Student: The target is a BrnT family toxin, with this sequence: MSSWLFEWDEIKNKSNKLKHGVSFETAAHVFNDPLLLSVQDRHIDGEERWQSIGMVNGNVLLLVAHLFQEDAKVVVIRIVSARKATAYERRRYEEGI

The starting design is a minibinder of 89 residues: MEKALKILDAVQAFYEALSLLSKKERREIRAYLRKELSELPPAIRKVFAKLFFELQRFAAKNGLSPEKFAEENKKLKVIFTKELEKAAQ

Where do they meet?

Tutor: Everything here, structures and outcomes alike, is predicted, and no binding measurement enters into it. The binder's third helix lies across target strands carrying Trp4, Ser38, Trp50, His66 and Phe68, near the acidic Glu48 and Glu70. Its second and third helices flank the target loop containing Pro34, Leu35 and Leu36, and its first and second helices reach the target's tail, which ends at Ile97.

Student: Binder Arg27, in the second helix, grazes target Glu94 and Glu95. Is methionine in place of Arg27 expected to increase affinity?

Tutor: No; no change is expected, and the starting design remains the current lead. Methionine rests against target Glu95, while binder Lys23 gains a salt bridge to that glutamate, perhaps making up for the missing charge.

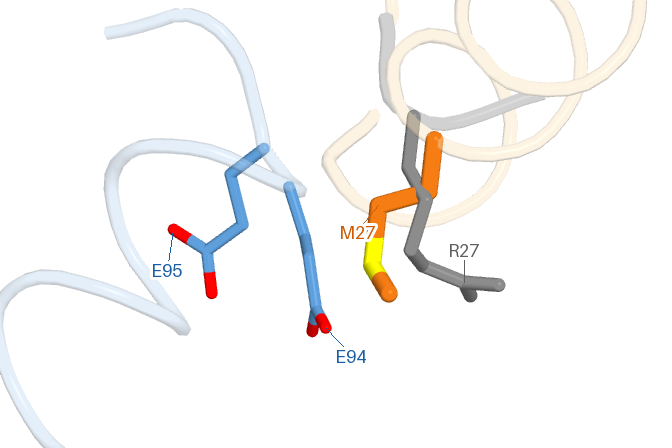
Methionine (orange) in place of binder Arg27 (gray), with target Glu94 and Glu95 (blue). Throughout, dashed lines are the polar contacts of just the one model drawn; the text follows the consensus of the predictions, so the two can differ.

Student: Binder Lys23, in the same helix, only brushes target Glu95. My colleague thinks histidine in place of Lys23 weakens predicted binding. Is that true?

Tutor: No, predicted binding is comparable, so the edit is not kept. Histidine makes equally little contact with that glutamate, which suggests that neither side chain contributes much.

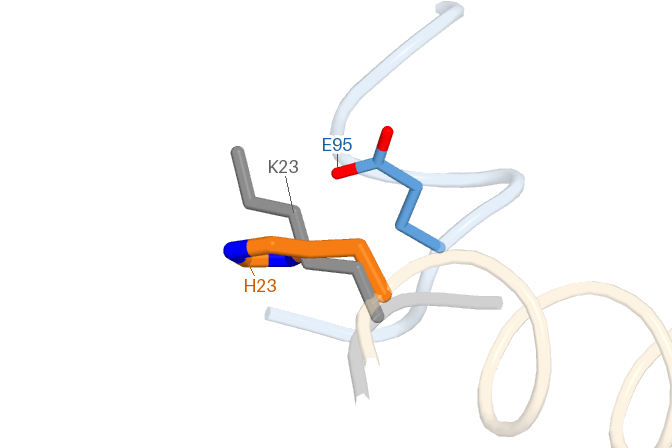
Histidine in place of binder Lys23, with target Glu95.

Student: Binder Ala60, in the third helix, lightly touches target Gln40 and Trp50. Claim: the variant with proline in place of Ala60 and the current lead have about equal predicted affinity. True or false?

Tutor: True, about equal in the predictions, and alanine stays. Proline has no lasting target contact, while binder Arg26 gains a salt bridge and hydrogen bond to target Glu95. Proline usually strains a helix, so any cost here seems small or offset.

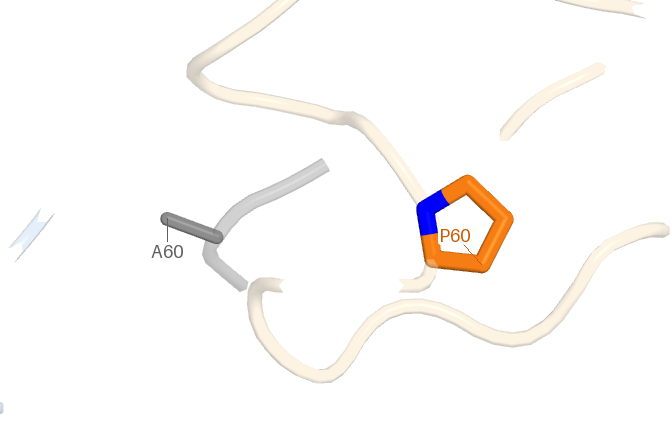
Proline in place of binder Ala60, with the previous binder overlaid on the new pose and no target residue close enough to draw.

Student: Binder Phe53, in the third helix, nestles among target Trp4, Leu36, Ser38, Trp50, His66 and Phe68. Is tyrosine in place of Phe53 expected to increase affinity?

Tutor: No; a decrease is expected, so phenylalanine stays. Tyrosine keeps most of those neighbours and hydrogen-bonds to target Trp50, but loses target Leu36. Burying a hydroxyl in this largely nonpolar pocket probably costs more than the new bond repays.

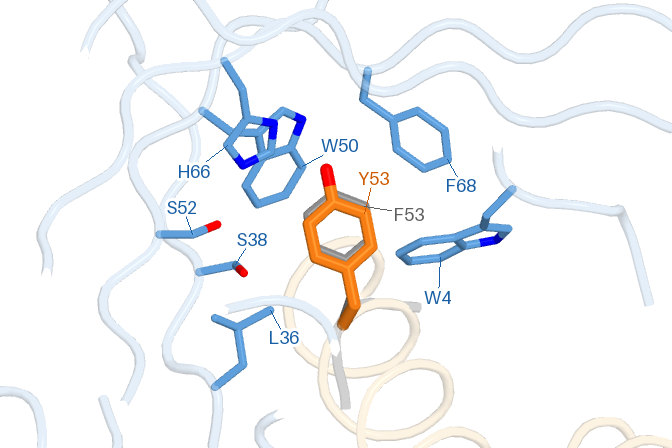
Tyrosine in place of binder Phe53, with target residues including Trp4, Leu36, Trp50, His66 and Phe68.

Student: Binder Arg26, in the second helix, lies against target Ile97. My colleague expects poorer binding with aspartate in place of Arg26. Do you agree?

Tutor: Yes, poorer binding is predicted, and the edit is dropped. Aspartate loses target Ile97 and only skims Glu95, while binder Arg30 loses its hydrogen bonds to the backbone of target Leu35 and Tyr93. A short, negative side chain likely suits the acidic tail poorly.

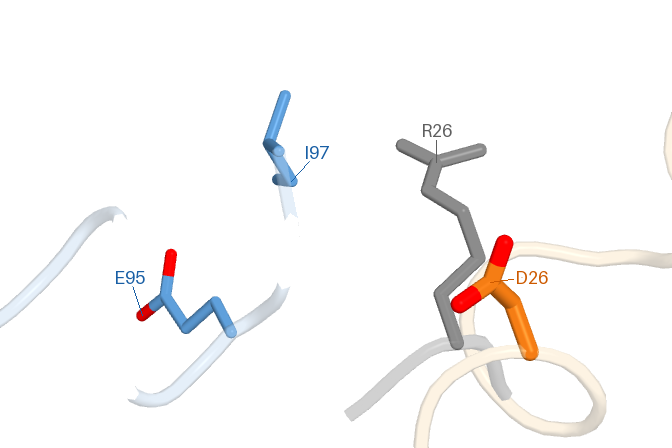
Aspartate in place of binder Arg26, with target Glu95 and Ile97.

Student: Back to binder Phe53 in its aromatic pocket. Claim: isoleucine in place of Phe53 leaves predicted binding about equal. True or false?

Tutor: False; the variant is predicted to bind worse and is set aside. Isoleucine touches target Trp4, Phe31, Leu36 and Phe68, but loses Ser38, Trp50 and His66. Being hydrophobic is apparently not enough without the reach and flat face of a ring.

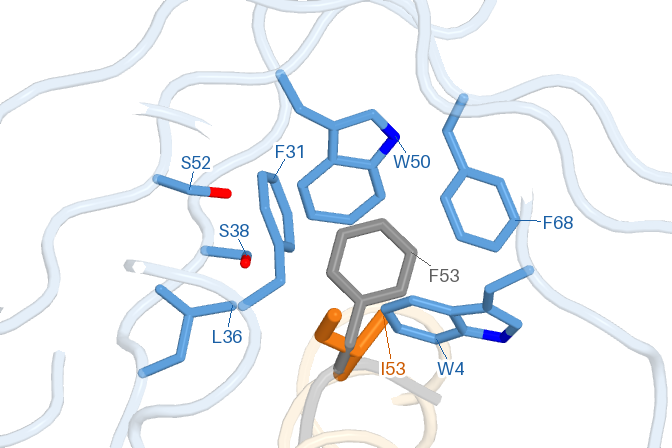
Isoleucine in place of binder Phe53, with target residues including Trp4, Phe31, Leu36, Trp50 and Phe68.

Student: Binder Arg45, early in the third helix, leans on target Pro34. Is glutamine in place of Arg45 expected to increase affinity?

Tutor: Yes, a large increase is expected, and this variant becomes the current lead. Glutamine still meets target Pro34. Elsewhere, binder Arg34 gains a salt bridge to target Asp33, and binder Arg26 settles against target Glu95 and hydrogen-bonds to its backbone. A smaller, neutral side chain may let the binder seat better, though the local contacts do not explain so large a gain.

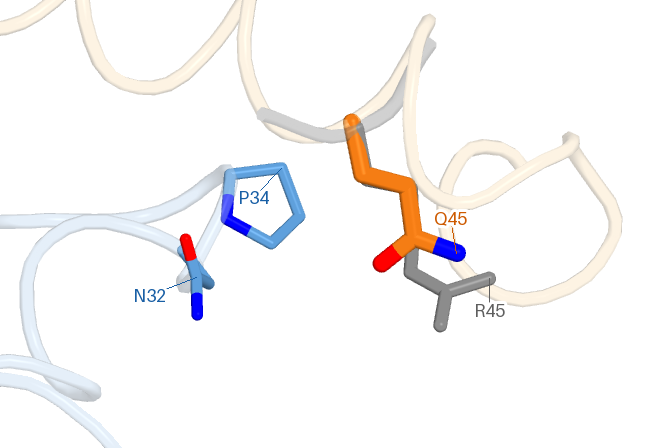
Glutamine in place of binder Arg45, with target Asn32 and Pro34.

Student: In the current lead, binder Arg27 contacts target Glu94 and forms a salt bridge with Glu95. Is my colleague right to expect poorer binding with histidine in place of Arg27?

Tutor: No, computed binding is comparable, and arginine stays. Histidine keeps the contact with target Glu94 but gives up the bridge. As with methionine, a positive charge here appears dispensable.

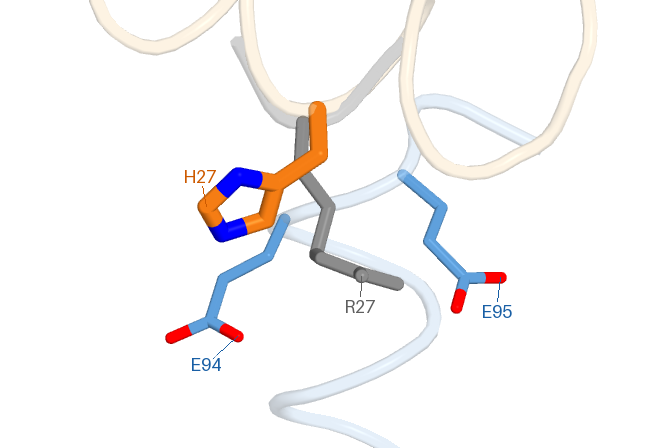
Histidine in place of binder Arg27, with target Glu94 and Glu95.

Student: Binder Phe53 fills the same pocket as before. Claim: with binder Gln45 present, isoleucine in place of Phe53 leaves predicted affinity about equal. True or false?

Tutor: False; the variant is predicted to bind far worse, so phenylalanine remains. Isoleucine again picks up target Phe31 while losing Ser38, Trp50 and His66. The same loss in both backgrounds suggests that the pocket needs the ring to fill it.

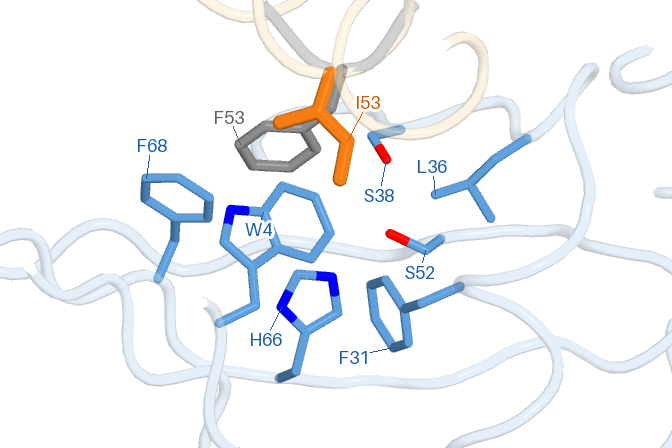
Isoleucine in place of Phe53 in the Gln45 binder, with target residues including Trp4, Phe31, Ser38, His66 and Phe68.

Student: Binder Gln56, in the third helix, touches target Leu37 and Ser38 and hydrogen-bonds to the backbone of target Leu36 and Ser38. Is aspartate in place of Gln56 expected to increase affinity?

Tutor: Yes, an increase is expected, and the current lead now carries both Gln45 and Asp56. Aspartate keeps the contact and backbone bond with target Ser38, lets go of Leu36 and Leu37, and meets Ile97. Binder Arg26 loses its bond to the backbone of target Glu95. A short hydrogen-bond acceptor may fit this strand better, but the contacts alone do not settle why.

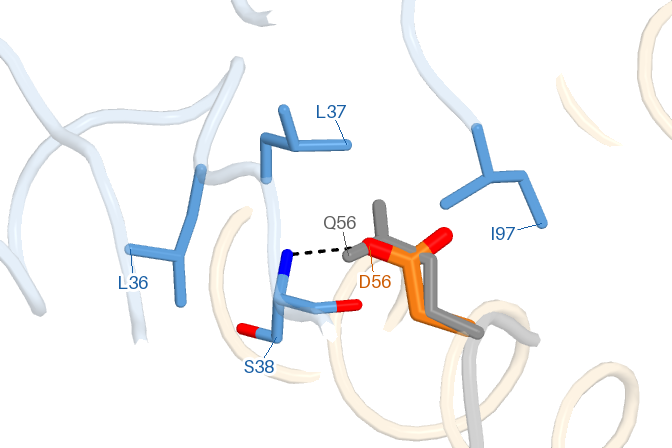
Aspartate in place of binder Gln56, with target Leu36, Leu37, Ser38 and Ile97.

Student: Binder Ala43, early in the third helix, has no persistent target contact. My colleague thinks glutamate in place of Ala43 lowers predicted affinity. What is your view?

Tutor: Predicted binding is comparable, so alanine stays. Glutamate finds no regular partner on the target either, which is probably why the added charge matters little.

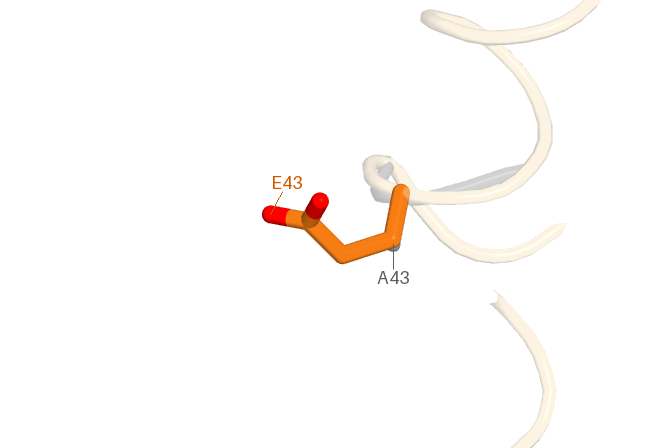
Glutamate in place of binder Ala43, with no target residue near enough to show.

Student: Binder Glu54, in the third helix, sits near the like charge of target Glu70. Claim: aspartate in place of Glu54 leaves modelled binding about equal. True or false?

Tutor: True, about equal as modelled, and the current lead stands. The shorter aspartate is no longer close to target Glu70 and makes no lasting contact. Any repulsion it relieves is presumably minor.

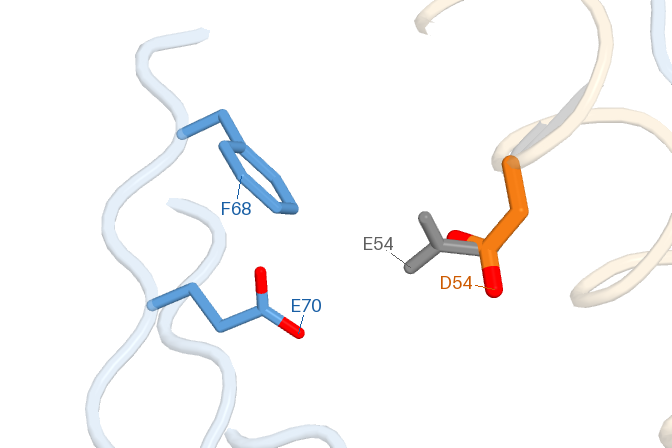
Aspartate in place of binder Glu54, with target Phe68 and Glu70.

Student: Binder Ala49, in the third helix, is just within reach of target Phe31, Asn32, Asp33, Pro34 and Leu36. Is leucine in place of Ala49 expected to increase affinity?

Tutor: No; a decrease is expected, and the edit is dropped. Leucine presses against target Phe31, Asp33 and Leu36, but binder Phe48 loses target Pro34 and binder Phe53 loses target Leu36. The extra bulk seems to wedge its neighbours away from their partners.

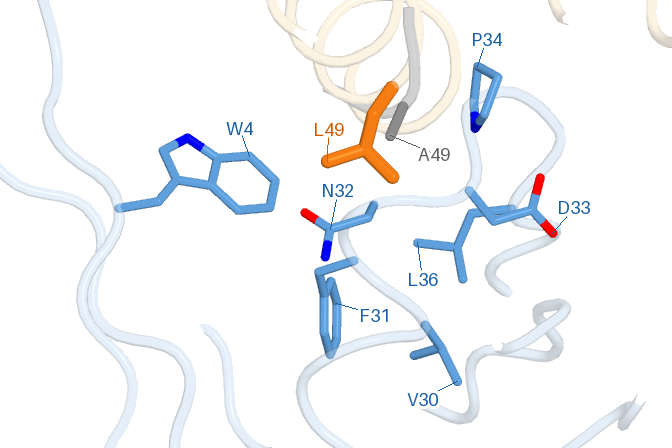
Leucine in place of binder Ala49, with target residues including Phe31, Asp33, Pro34 and Leu36.

Student: At that same spot beside the target loop, my colleague expects arginine in place of Ala49 to weaken binding. Is that so?

Tutor: Yes, predicted binding is far weaker, so alanine stays. Arginine reaches target Trp4, Phe31, Asp33 and Leu36 and hydrogen-bonds to the Phe31 backbone, yet binder Phe48 and Phe53 suffer the same losses as with leucine. Crowding is again the likely cause, perhaps worsened by partly burying a charge.

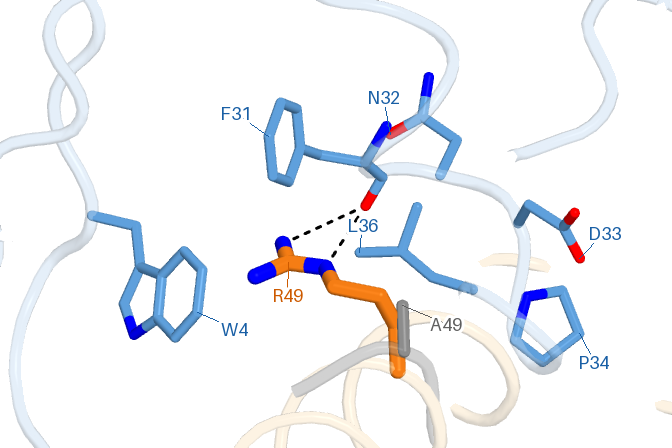
Arginine in place of binder Ala49, with target residues including Trp4, Phe31, Asp33 and Leu36.

Student: Claim: serine in place of binder Ala49, which skims that loop, gives about the same predicted affinity as the current lead. True or false?

Tutor: True, the predictions are about level, and the edit is not carried forward. Serine hydrogen-bonds to the backbone of target Phe31, and the neighbouring phenylalanines keep their contacts. Taken with leucine and arginine, this suggests that small size matters more here than an added bond.

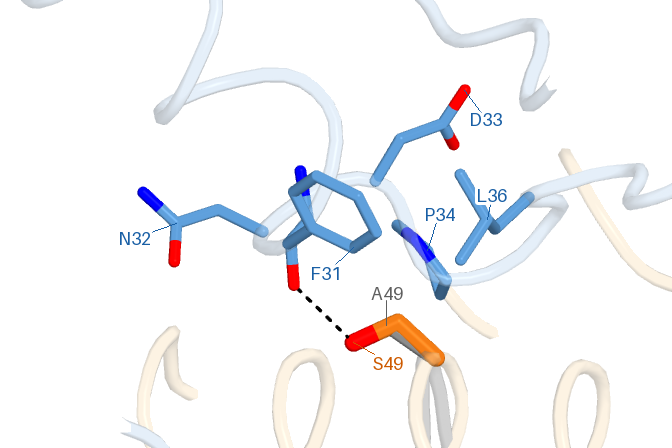
Serine in place of binder Ala49, with target Phe31, Asn32, Asp33, Pro34 and Leu36.

Student: Binder Arg57, in the third helix, lies over target Trp50 and Phe68 and forms salt bridges with target Glu48 and Glu70. Is leucine in place of Arg57 expected to increase affinity?

Tutor: No; a decrease is expected, so arginine is retained. Leucine still touches those rings but cannot pair with the glutamates, and binder Phe53 loses contact with target Trp50. This patch appears to want both parts of arginine, a greasy stem for the rings and a positive tip for the acids.

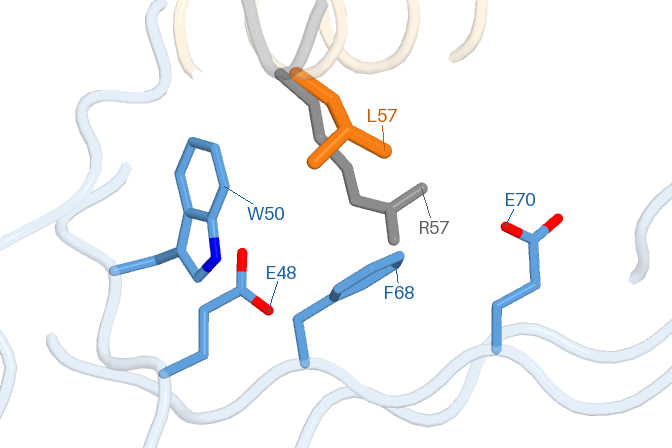
Leucine in place of binder Arg57, with target Glu48, Trp50, Phe68 and Glu70.

Student: Binder Phe80, in the fourth helix, rests on target Met1. Is it true, as my colleague thinks, that tyrosine in place of Phe80 is predicted to weaken binding?

Tutor: No, predicted binding is comparable, and phenylalanine stays. Tyrosine only brushes target Met1. Chain ends are often mobile, so loosening this contact may cost little.

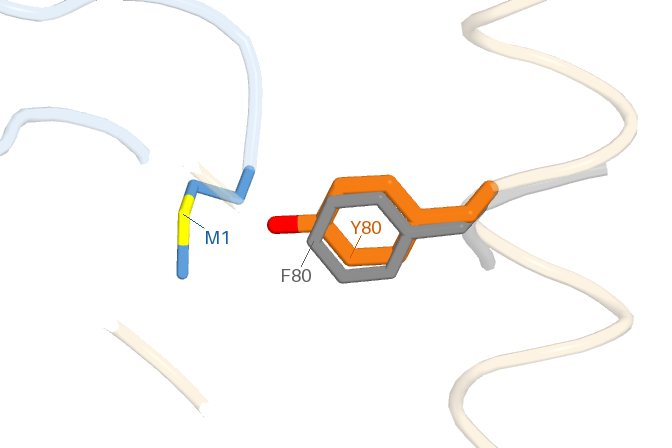
Tyrosine in place of binder Phe80, with target Met1.

Student: Binder Tyr15, in the first helix, touches target Ile97. Claim: isoleucine in place of Tyr15 leaves computed affinity about equal. True or false?

Tutor: True, about equal as computed, so the current lead is unchanged. Isoleucine has no lasting target contact, but binder Arg26 gains a salt bridge and backbone hydrogen bond with target Glu95, and binder Ala60 meets target Gln40. These may offset the loss.

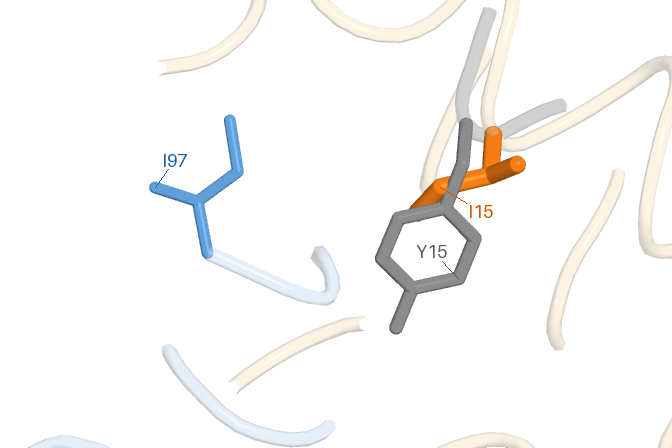
Isoleucine in place of binder Tyr15, with target Ile97.

Student: Binder Ile44, early in the third helix, has no regular partner on the target. Is threonine in place of Ile44 expected to increase affinity?

Tutor: No; no change is expected, and isoleucine stays. Threonine does not engage the target either. Binder Leu37 gains a contact with target Leu35, evidently to little effect.

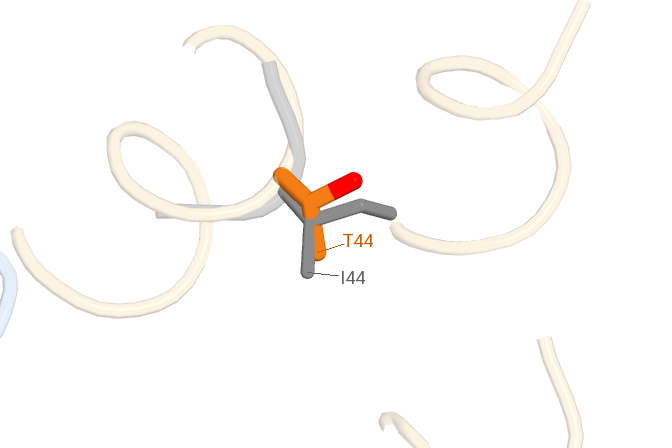
Threonine in place of binder Ile44, with no target residue close enough to appear.

Student: Which design comes out best overall?

Tutor: The one with glutamine in place of Arg45 and aspartate in place of Gln56. It is predicted to bind far better than the starting design, and its interface is modelled with confidence. Its sequence is: MEKALKILDAVQAFYEALSLLSKKERREIRAYLRKELSELPPAIQKVFAKLFFELDRFAAKNGLSPEKFAEENKKLKVIFTKELEKAAQ

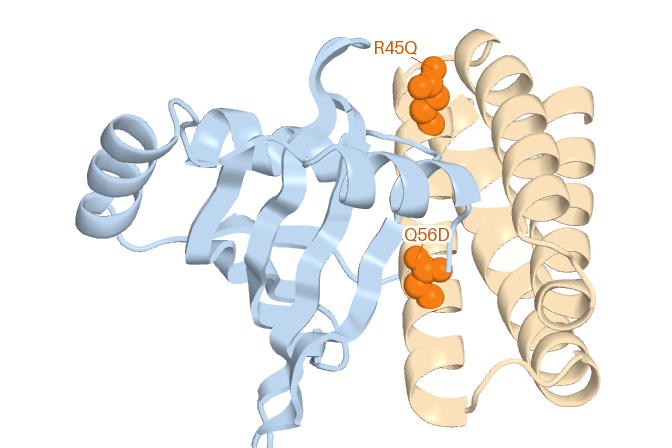
The whole final complex, with the target pale blue, the binder pale orange, and binder Gln45 and Asp56 as orange spheres.

Student: What does this target want from a binder, then?

Tutor: The predictions favor an interface built around the binder's third helix. Position 53 suits phenylalanine, an unsubstituted ring for the pocket lined by target Trp4, Trp50, His66 and Phe68. Position 57 suits arginine, which covers rings and pairs with target Glu48 and Glu70. Glutamine is favored over arginine at 45, beside target Pro34, and aspartate over glutamine at 56, against the backbone of target Ser38. Position 49 does best kept small, as alanine or serine.

On the second helix, the predictions favor arginine over aspartate at 26, next to the target's acidic tail. Binder Arg30 and Phe52 also hold the target loop in the model, though no variant tests them directly. Binder positions 15, 23, 27, 43, 44, 54, 60 and 80 tolerate the edits tried without a predicted gain.

The predictions argue against a hydroxyl or a shorter branched side chain at 53, bulk at 49, an acid at 26 and loss of the positive charge at 57, even where such an edit brings new contacts of its own.